The site on this plasmid stabilization protein from Planctomycetota poses a mixed chemical problem. Its helices present acidic and basic side chains close to leucine, alanine and tryptophan, and a neighbouring strand offers backbone polar groups. A binder has to cover the hydrophobic surface without stranding the charges beside it.

Target sequence: MTYTVVWKPAAEDELARMWTDAADRAAVTAAANDIDRLLGSSPHDQGESRSGAVRVMFLHPLGVFFHTEDEDRIVSVLRVWRVT

Starting nanobody (VHH): QVQLQESGGGLVQAGGSLRLSCAASGRTSDIVRMGWFRQAPGKEREFVAAISLFFTFTNYADSVKGRFTISRDNAKNTVYLQMNSLKPEDTAVYYCAARVLGEPEDYYRYWGQGTQVTVSS

Structure prediction before any mutation:
């Protein structure tokens, strides 16, 4: 069963800026694409609960906050950052 | 500063296929997402599909899922929309649009002139 993954504008912009400045662009790209794929297929198997319905997931070199709406089958990626 | 040029529209029979292209030129380095919208006469413009230009993220309107596929060729700064199993209700002017870095919400700053797709029964 699949979810529609939506990268919110803030997360999309954070990714684009990070990629533009990255020495390791291939790693950033691979991690972002894998996060998108994993959240689309099995979001409840990813990451850990935070406050409320927001979950956090790490896939080096990235971390993301995301929220899942099971009724609509939507996963929203709210923020993304580089994990040092 | 960015120009978008659509091509590939035309007349096709129901059940047929078309491939639209959108070439971006100018200051394209800040484009983060490109997409397709469509507007039939007397109706509101509606979202069709979008693709991220740095990653493999794609999104589709429910009405086209499984029939349309968006793709990109970064070397050519070009986005494609493969439209299969076309229906008369797909008849519309199709517009290419681009979102640039730093713009709020789902705002698309740049738009093409549009290309007509007509699906006859």
């Amino acid at each position: 069963m699949t979810y529609t993954v939506v990268w919110k504008p803030a997360a999309e912009d954070e990714l684009a800026r990070m990629w533009t400045d990255a020495a390791d662009r291939a790693a950033v790209t691979a991690a972002a694409n894998d996060i998108d794929r994993l959240l689309g297929s099995s979001p409840h198997d990813q990451g850990e609960s935070r406050s409320g319905a927001v979950r956090v997931m790490f896939l080096h070199p990235l971390g993301v906050f995301f929220h899942t709406e099971d009724e609509d089958r939507i996963v929203s990626v709210l923020r993304v950052w580089r994990v040092t | 500063q960015v120009q978008l040029q659509e091509s590939g529209g035309g007349l096709v029979q129901a059940g047929g296929s078309l491939r639209l292209s959108c070439a971006a030129s100018g200051r394209t380095s800040d484009i983060v997402r490109m997409g397709w919208f469509r507007q039939a006469p007397g109706k509101e413009r509606e979202f069709v599909a979008a693709i991220s230009l740095f990653f493999t993220f794609t999104n589709y309107a429910d009405s086209v899922k499984g029939r349309f596929t968006i793709s990109r060729d970064n070397a050519k700064n070009t986005v494609y929309l493969q439209m299969n199993s076309l229906k008369p209700e797909d008849t519309a002017v199709y517009y290419c649009a681009a979102r640039v870095l730093g713009e709020p919400e789902d705002y698309y700053r740049y738009w093409g002139q549009g290309t007509q797709v007509t699906v006859s029964s």

Numbering runs sequentially along each chain and follows no antibody scheme. All structures and binding effects described here are computational predictions, and none is a measurement.

At the start, the binder's CDR2 lays Phe54, Phe55 and Phe57 against largely nonpolar surface, while Arg33 in CDR1 and Arg99 in CDR3 meet the target's acidic side chains. Each variant is built on and compared with the incumbent, the best design up to that point.

Assessed against the starting design, E105I is predicted to underperform. The binder's Glu105, in CDR3, only grazes the target's Pro9, yet with isoleucine there the complex cannot be modelled with confidence. That faint contact does not explain the loss, although a carboxylate may suit the vicinity of the target's Lys8 better than a hydrocarbon does.

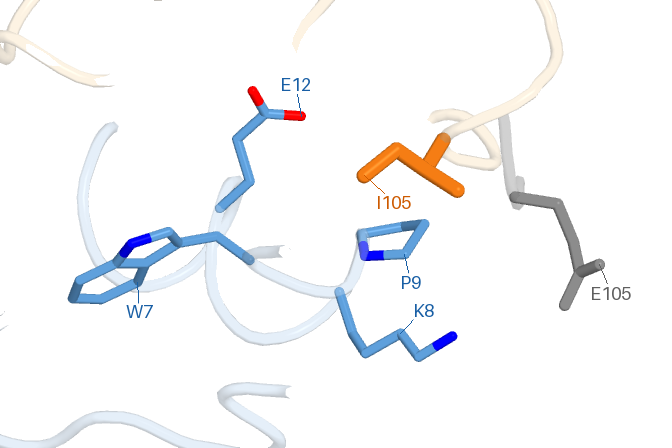
E105I, laid onto the earlier design's pose near target Trp7, Lys8, Pro9 and Glu12, with the old side chain gray, the new one orange and the target's residues blue. These views use one predicted model apiece and draw its polar contacts as dashes; the discussion ignores those that don't recur across predictions.

For predicted binding, R99P with L101K is very harmful. In the incumbent's CDR3, Arg99 packs on the target's Pro9 and forms salt bridges with Glu12 and Asp13, while Leu101 lies against Asp13 and Arg17. No reliable pose emerges for the variant. Proline cannot pair with the acids, and lysine would bring a positive charge near Arg17, so either could be responsible.

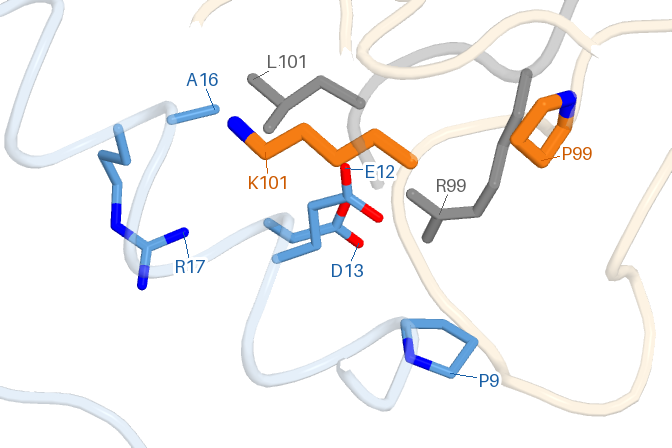
R99P and L101K, with target Pro9, Glu12, Asp13, Ala16 and Arg17.

The pair R33K and L101G is classed as strongly affinity-reducing in the prediction. The binder's Arg33 ordinarily packs against the target's Glu12 and pairs with its charge, but this variant has no dependable pose. Lysine keeps the charge without arginine's flat hydrogen-bonding group, and glycine removes the side chain covering Asp13 and Arg17. Their effects cannot be separated.

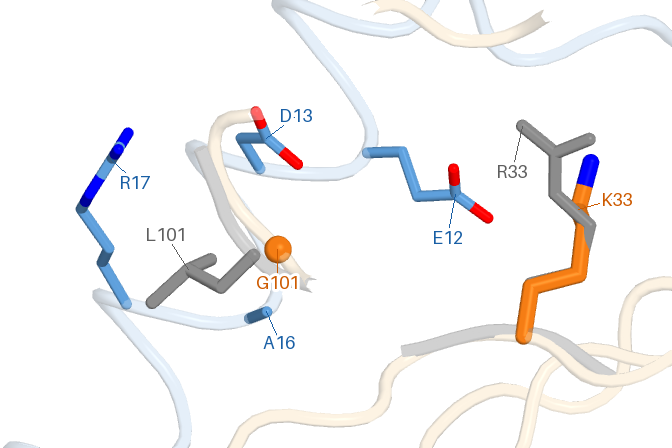
R33K and L101G, laid onto the earlier design's pose, with target Glu12, Asp13, Ala16 and Arg17.

With F54W and R99T, the binder is predicted to fall far below the incumbent. Its Phe54 had rested on the target's Ala16 and Trp19, and the new complex cannot be placed confidently. Tryptophan may be too bulky there, but threonine at 99 also gives up the salt bridges to Glu12 and Asp13, which might suffice to explain the result.

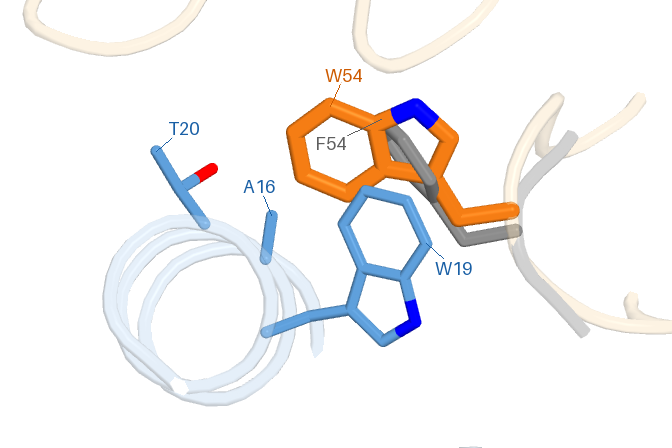
F54W, with target Ala16, Trp19 and Thr20.

L101N alone is harmful to modelled binding. The binder's Asn101 still packs on the target's Asp13 but loses the contact that leucine made with Arg17. A hydrophobic side chain plausibly fits better here because it can lie along the carbon portions of both charged residues.

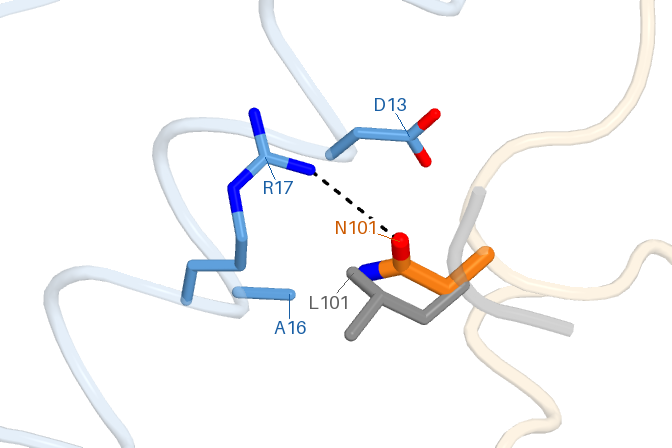
L101N, with target Asp13, Ala16 and Arg17.

The prediction marks F54Y as roughly affinity-neutral. The binder's Tyr54 packs on the target's Ala16 and Trp19 just as phenylalanine does, and its hydroxyl adds no new partner. The position appears to have room for a polar tip, and the starting design remains the incumbent.

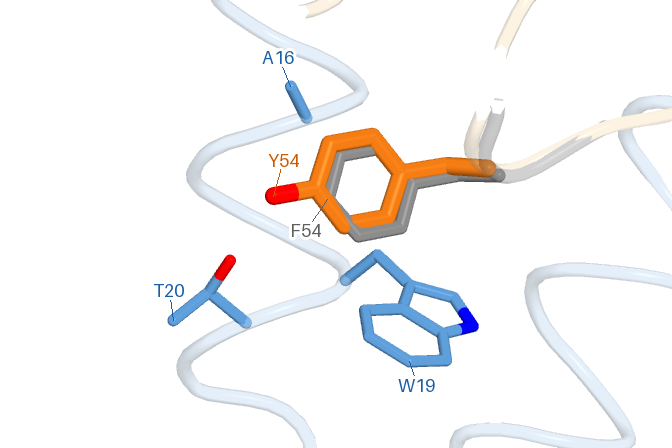
F54Y, with target Ala16, Trp19 and Thr20.

A variant carrying F57W and G102V is predicted to underperform by a wide margin. In the incumbent, Phe57 sits among the target's Trp7, Leu15, Ala32 and Asp36, and the backbone of Gly102 in CDR3 hydrogen-bonds to Asp13. The variant yields no trustworthy pose. A larger ring could crowd the first site, and a branched side chain could distort the loop at the second.

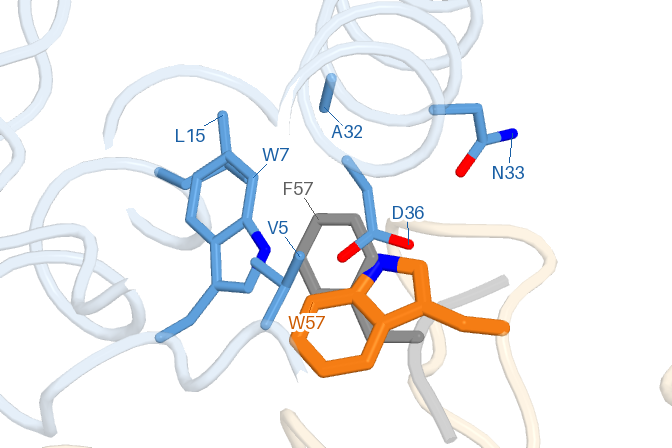
F57W, with target Val5, Trp7, Leu15, Ala32, Asn33 and Asp36.

For computed binding, V100A is beneficial, and this variant becomes the incumbent. Neither valine nor alanine at this CDR3 position keeps steady contact with the target, so the contacts do not account for the gain. One possibility is that the smaller residue helps the loop settle between the binder's Arg99 and Leu101.

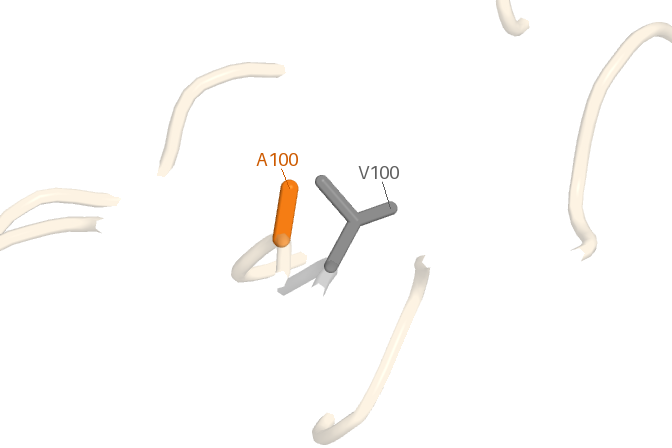
V100A, with no target residue close enough to be drawn.

L101I with E103D is predicted to be affinity-enhancing, and both mutations are carried forward. The binder's Ile101 keeps leucine's packing on the target's Asp13 and Arg17, while Asp103, like the glutamate before it, only brushes Pro9 and Asp13. Both changes preserve chemistry and alter shape. The partners are unchanged, so a subtler improvement in fit is possible, but neither mutation can be credited alone.

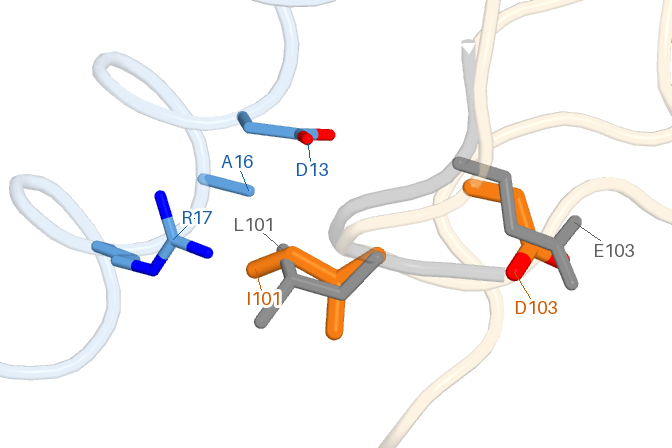
L101I and E103D, with target Asp13, Ala16 and Arg17.

Assessed together, T56K and F57Y are predicted to perform about like the incumbent and are not retained. In CDR2, Lys56 keeps the backbone hydrogen bond and packing with the target's Asn33 but loses threonine's additional hydrogen bond. Tyr57 leaves Leu15, Ala32 and Asp36, packs on Val6 and Trp7, and hydrogen-bonds to the Trp7 backbone.

Neighbouring binder residues adjust as well. Phe55 trades the target's Trp19 and Thr29 for Trp7, the Phe54 backbone bonds to Thr29, and Val32 reaches Ala16. The gains and losses appear to cancel.

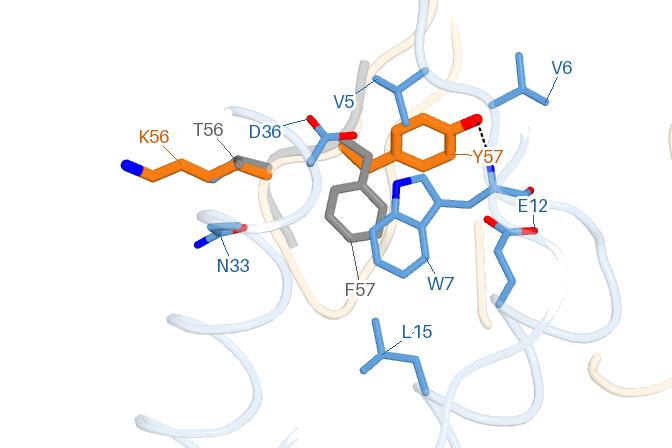
T56K and F57Y, with target Val5, Val6, Trp7, Glu12, Leu15, Asn33 and Asp36.

The combination of F57M and R99D does great harm to predicted binding. The variant lacks a credible pose. Aspartate puts a negative charge where the binder's Arg99 paired with the target's Glu12 and Asp13, which is likely to be repulsive. Methionine also replaces the rigid ring beside Trp7 and Leu15 with a flexible chain, at a cost that is not isolated.

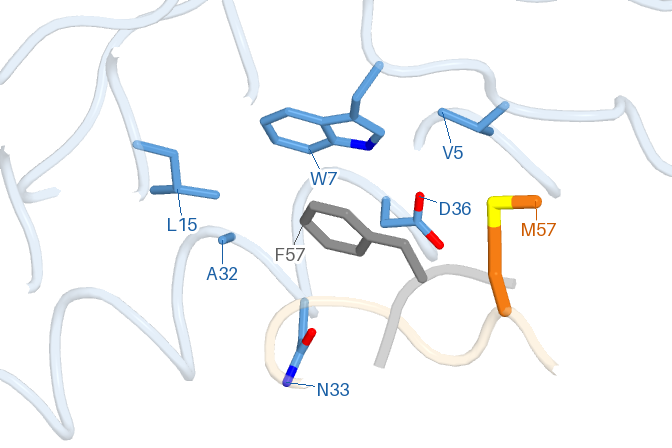
F57M, with target Val5, Trp7, Leu15, Ala32, Asn33 and Asp36.

F57L with G102S is classed as sharply reducing predicted affinity. Again the binding geometry is uncertain. Leucine keeps binder position 57 hydrophobic but lacks a flat face for the target's Trp7 and its neighbours, while serine may restrict the backbone shape that lets Gly102 bond to Asp13. As with the earlier glycine replacement, the accompanying change at 57 prevents attribution.

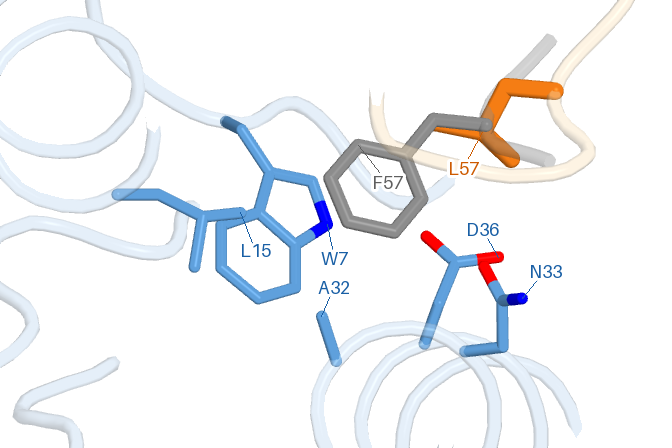
F57L, with target Trp7, Leu15, Ala32, Asn33 and Asp36.

With D30S, the binder is expected to perform much like the incumbent, which stays in place. Neither aspartate nor serine at this CDR1 position makes lasting contact with the target, consistent with a charge that contributes little to the interface.

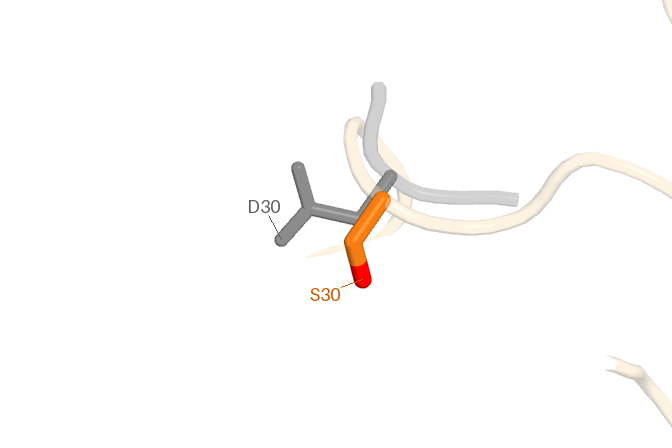
D30S, with no target residue near enough to be shown.

For predicted binding, F54L with N59L is beneficial, and both mutations enter the incumbent. The binder's Leu54 still packs on the target's Ala16 and Trp19, so that contact does not need an aromatic ring. Leu59, also in CDR2, gives up asparagine's hydrogen bond to the Val5 backbone and only skims Thr4 and Val6. A nonpolar group may suit the surface of this strand, but the contacts do not show which change supplies the gain.

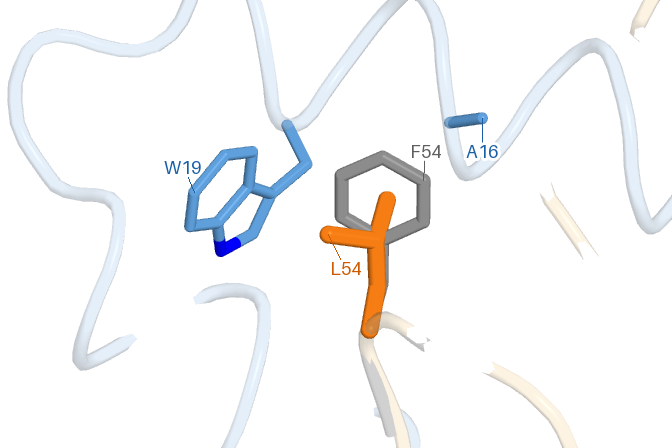
F54L, with target Ala16 and Trp19.

The prediction labels T58I with R99Q as strongly affinity-reducing. No convincing pose is obtained. The binder's Thr58, in CDR2, has only marginal contact with the target's Val5, whereas Arg99 engages Pro9, Glu12 and Asp13. Glutamine can hydrogen-bond but cannot form salt bridges, making the lost charge the likelier cause, though Ile58 may contribute.

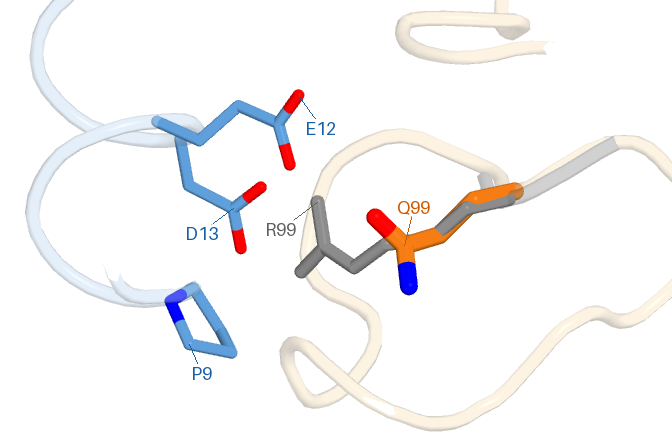
R99Q, laid onto the earlier design's pose, with target Pro9, Glu12 and Asp13.

Assessed alone, F55Y is predicted to underperform the incumbent severely. The binder's Phe55 nestles among the target's Leu15, Trp19, Thr29 and Ala32, and adding a hydroxyl leaves the complex without a reliable pose. This largely nonpolar pocket between helices probably offers neither room nor a partner for the oxygen, in contrast to the surface that accepts tyrosine at binder position 54.

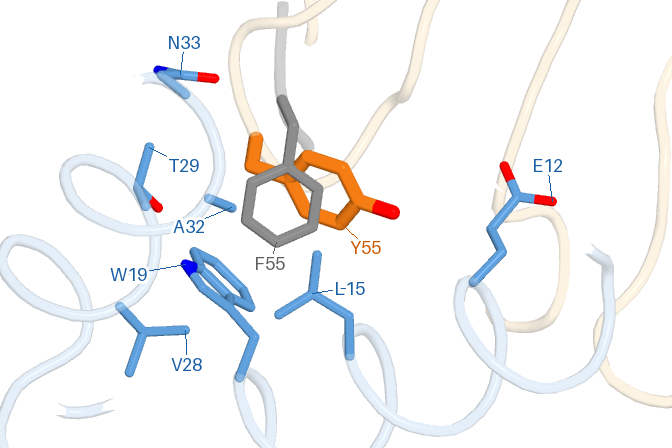
F55Y, with target Glu12, Leu15, Trp19, Val28, Thr29, Ala32 and Asn33.

L54F with L59A is very harmful to modelled binding. The restored Phe54 packs on the target's Ala16 and Trp19 as before, but Ala59 has no steady contact, and a hydrogen bond from the binder's framework Lys65 to the target's Thr4 disappears. Since earlier incumbents also carry Phe54, suspicion falls on alanine, which offers neither asparagine's hydrogen bond nor leucine's bulk. The two mutations are not tested separately, however.

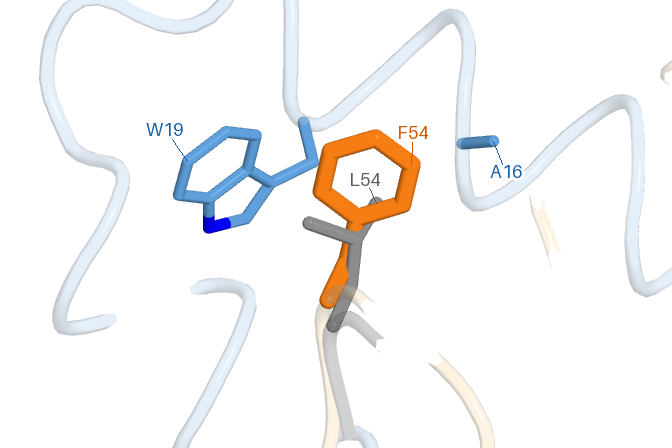
L54F, with target Ala16 and Trp19.

F55R is classed as causing a large drop in predicted affinity. The binder's Arg55 abandons the pocket and only glances the target's Asn33, and the pose shifts. Binder Thr56 loses its hydrogen bonds to Asn33, and Leu54 moves from Ala16 to Leu15. New packing by binder Val32 and Leu53 on Ala16 does not compensate. The pocket appears unable to accommodate a long, charged side chain.

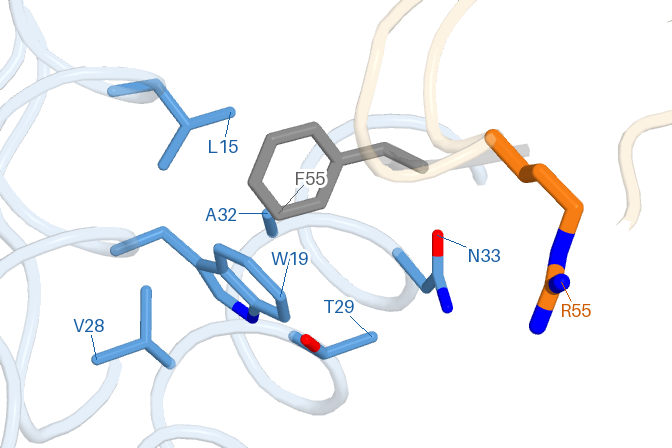
F55R, with target Leu15, Trp19, Val28, Thr29, Ala32 and Asn33.

With F55N and L59H, the binder is predicted to fall well short of the incumbent. Neither new residue holds contact with the target. Binder Thr56 loses its backbone hydrogen bond to the target's Asn33, and binder Lys65 loses its bond to Thr4. A small polar residue at 55 presumably leaves the pocket unfilled, although histidine at 59 may share the responsibility.

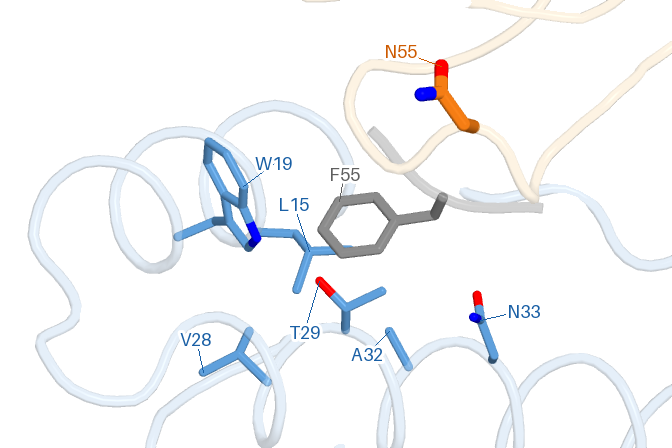
F55N, with target Leu15, Trp19, Val28, Thr29, Ala32 and Asn33.

The best design overall carries F54L, N59L, V100A, L101I and E103D. It is predicted to bind far better than the starting nanobody, and its interface is modelled with confidence. Relative to the start, it adds the hydrogen bond from binder Lys65 to target Thr4, and binder Glu105 now forms a salt bridge with Lys8 and packs on Pro9.

Final sequence: QVQLQESGGGLVQAGGSLRLSCAASGRTSDIVRMGWFRQAPGKEREFVAAISLLFTFTLYADSVKGRFTISRDNAKNTVYLQMNSLKPEDTAVYYCAARAIGDPEDYYRYWGQGTQVTVSS

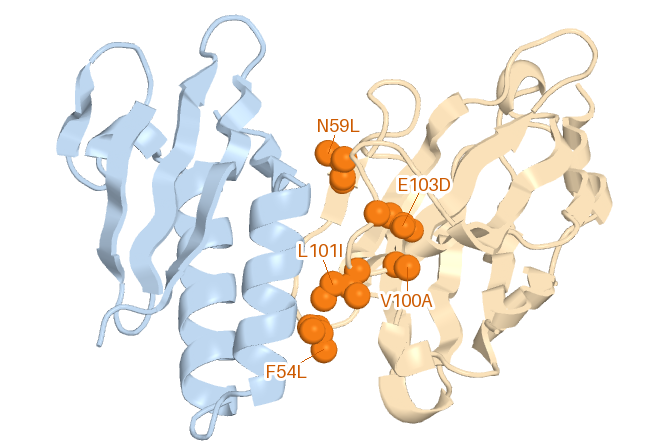
The whole final complex, with the target pale blue, the binder pale orange and the side chains that differ from the start as orange spheres.

The predictions favor a binder with a hydrophobic CDR2 beside a charge-matched CDR1 and CDR3. The clearest preference is for phenylalanine at 55, filling the pocket formed by the target's Leu15, Trp19, Thr29 and Ala32. Phe57 covers the adjoining surface at Trp7, and Thr56 hydrogen-bonds to Asn33, although lysine at 56 with tyrosine at 57 does about as well. Position 54 accepts leucine, phenylalanine or tyrosine against Ala16 and Trp19, and the favored design pairs Leu54 with Leu59 near the target's strand.

On the charged side, the predictions favor arginines at 33 and 99 facing the target's Glu12, with Arg99 also reaching Asp13, and Gly102 bonding to Asp13 through its backbone. These three are only ever changed alongside other mutations, so their individual importance is inferred. A branched hydrophobic residue at 101 suits Asp13 and Arg17, with a small Ala100 before it and acidic Asp103 and Glu105 after it. The changes to avoid are polar or charged groups at 55, loss of the positive charge at 99, a polar or absent side chain at 101, isoleucine in place of Glu105 and, less certainly, alanine at 59.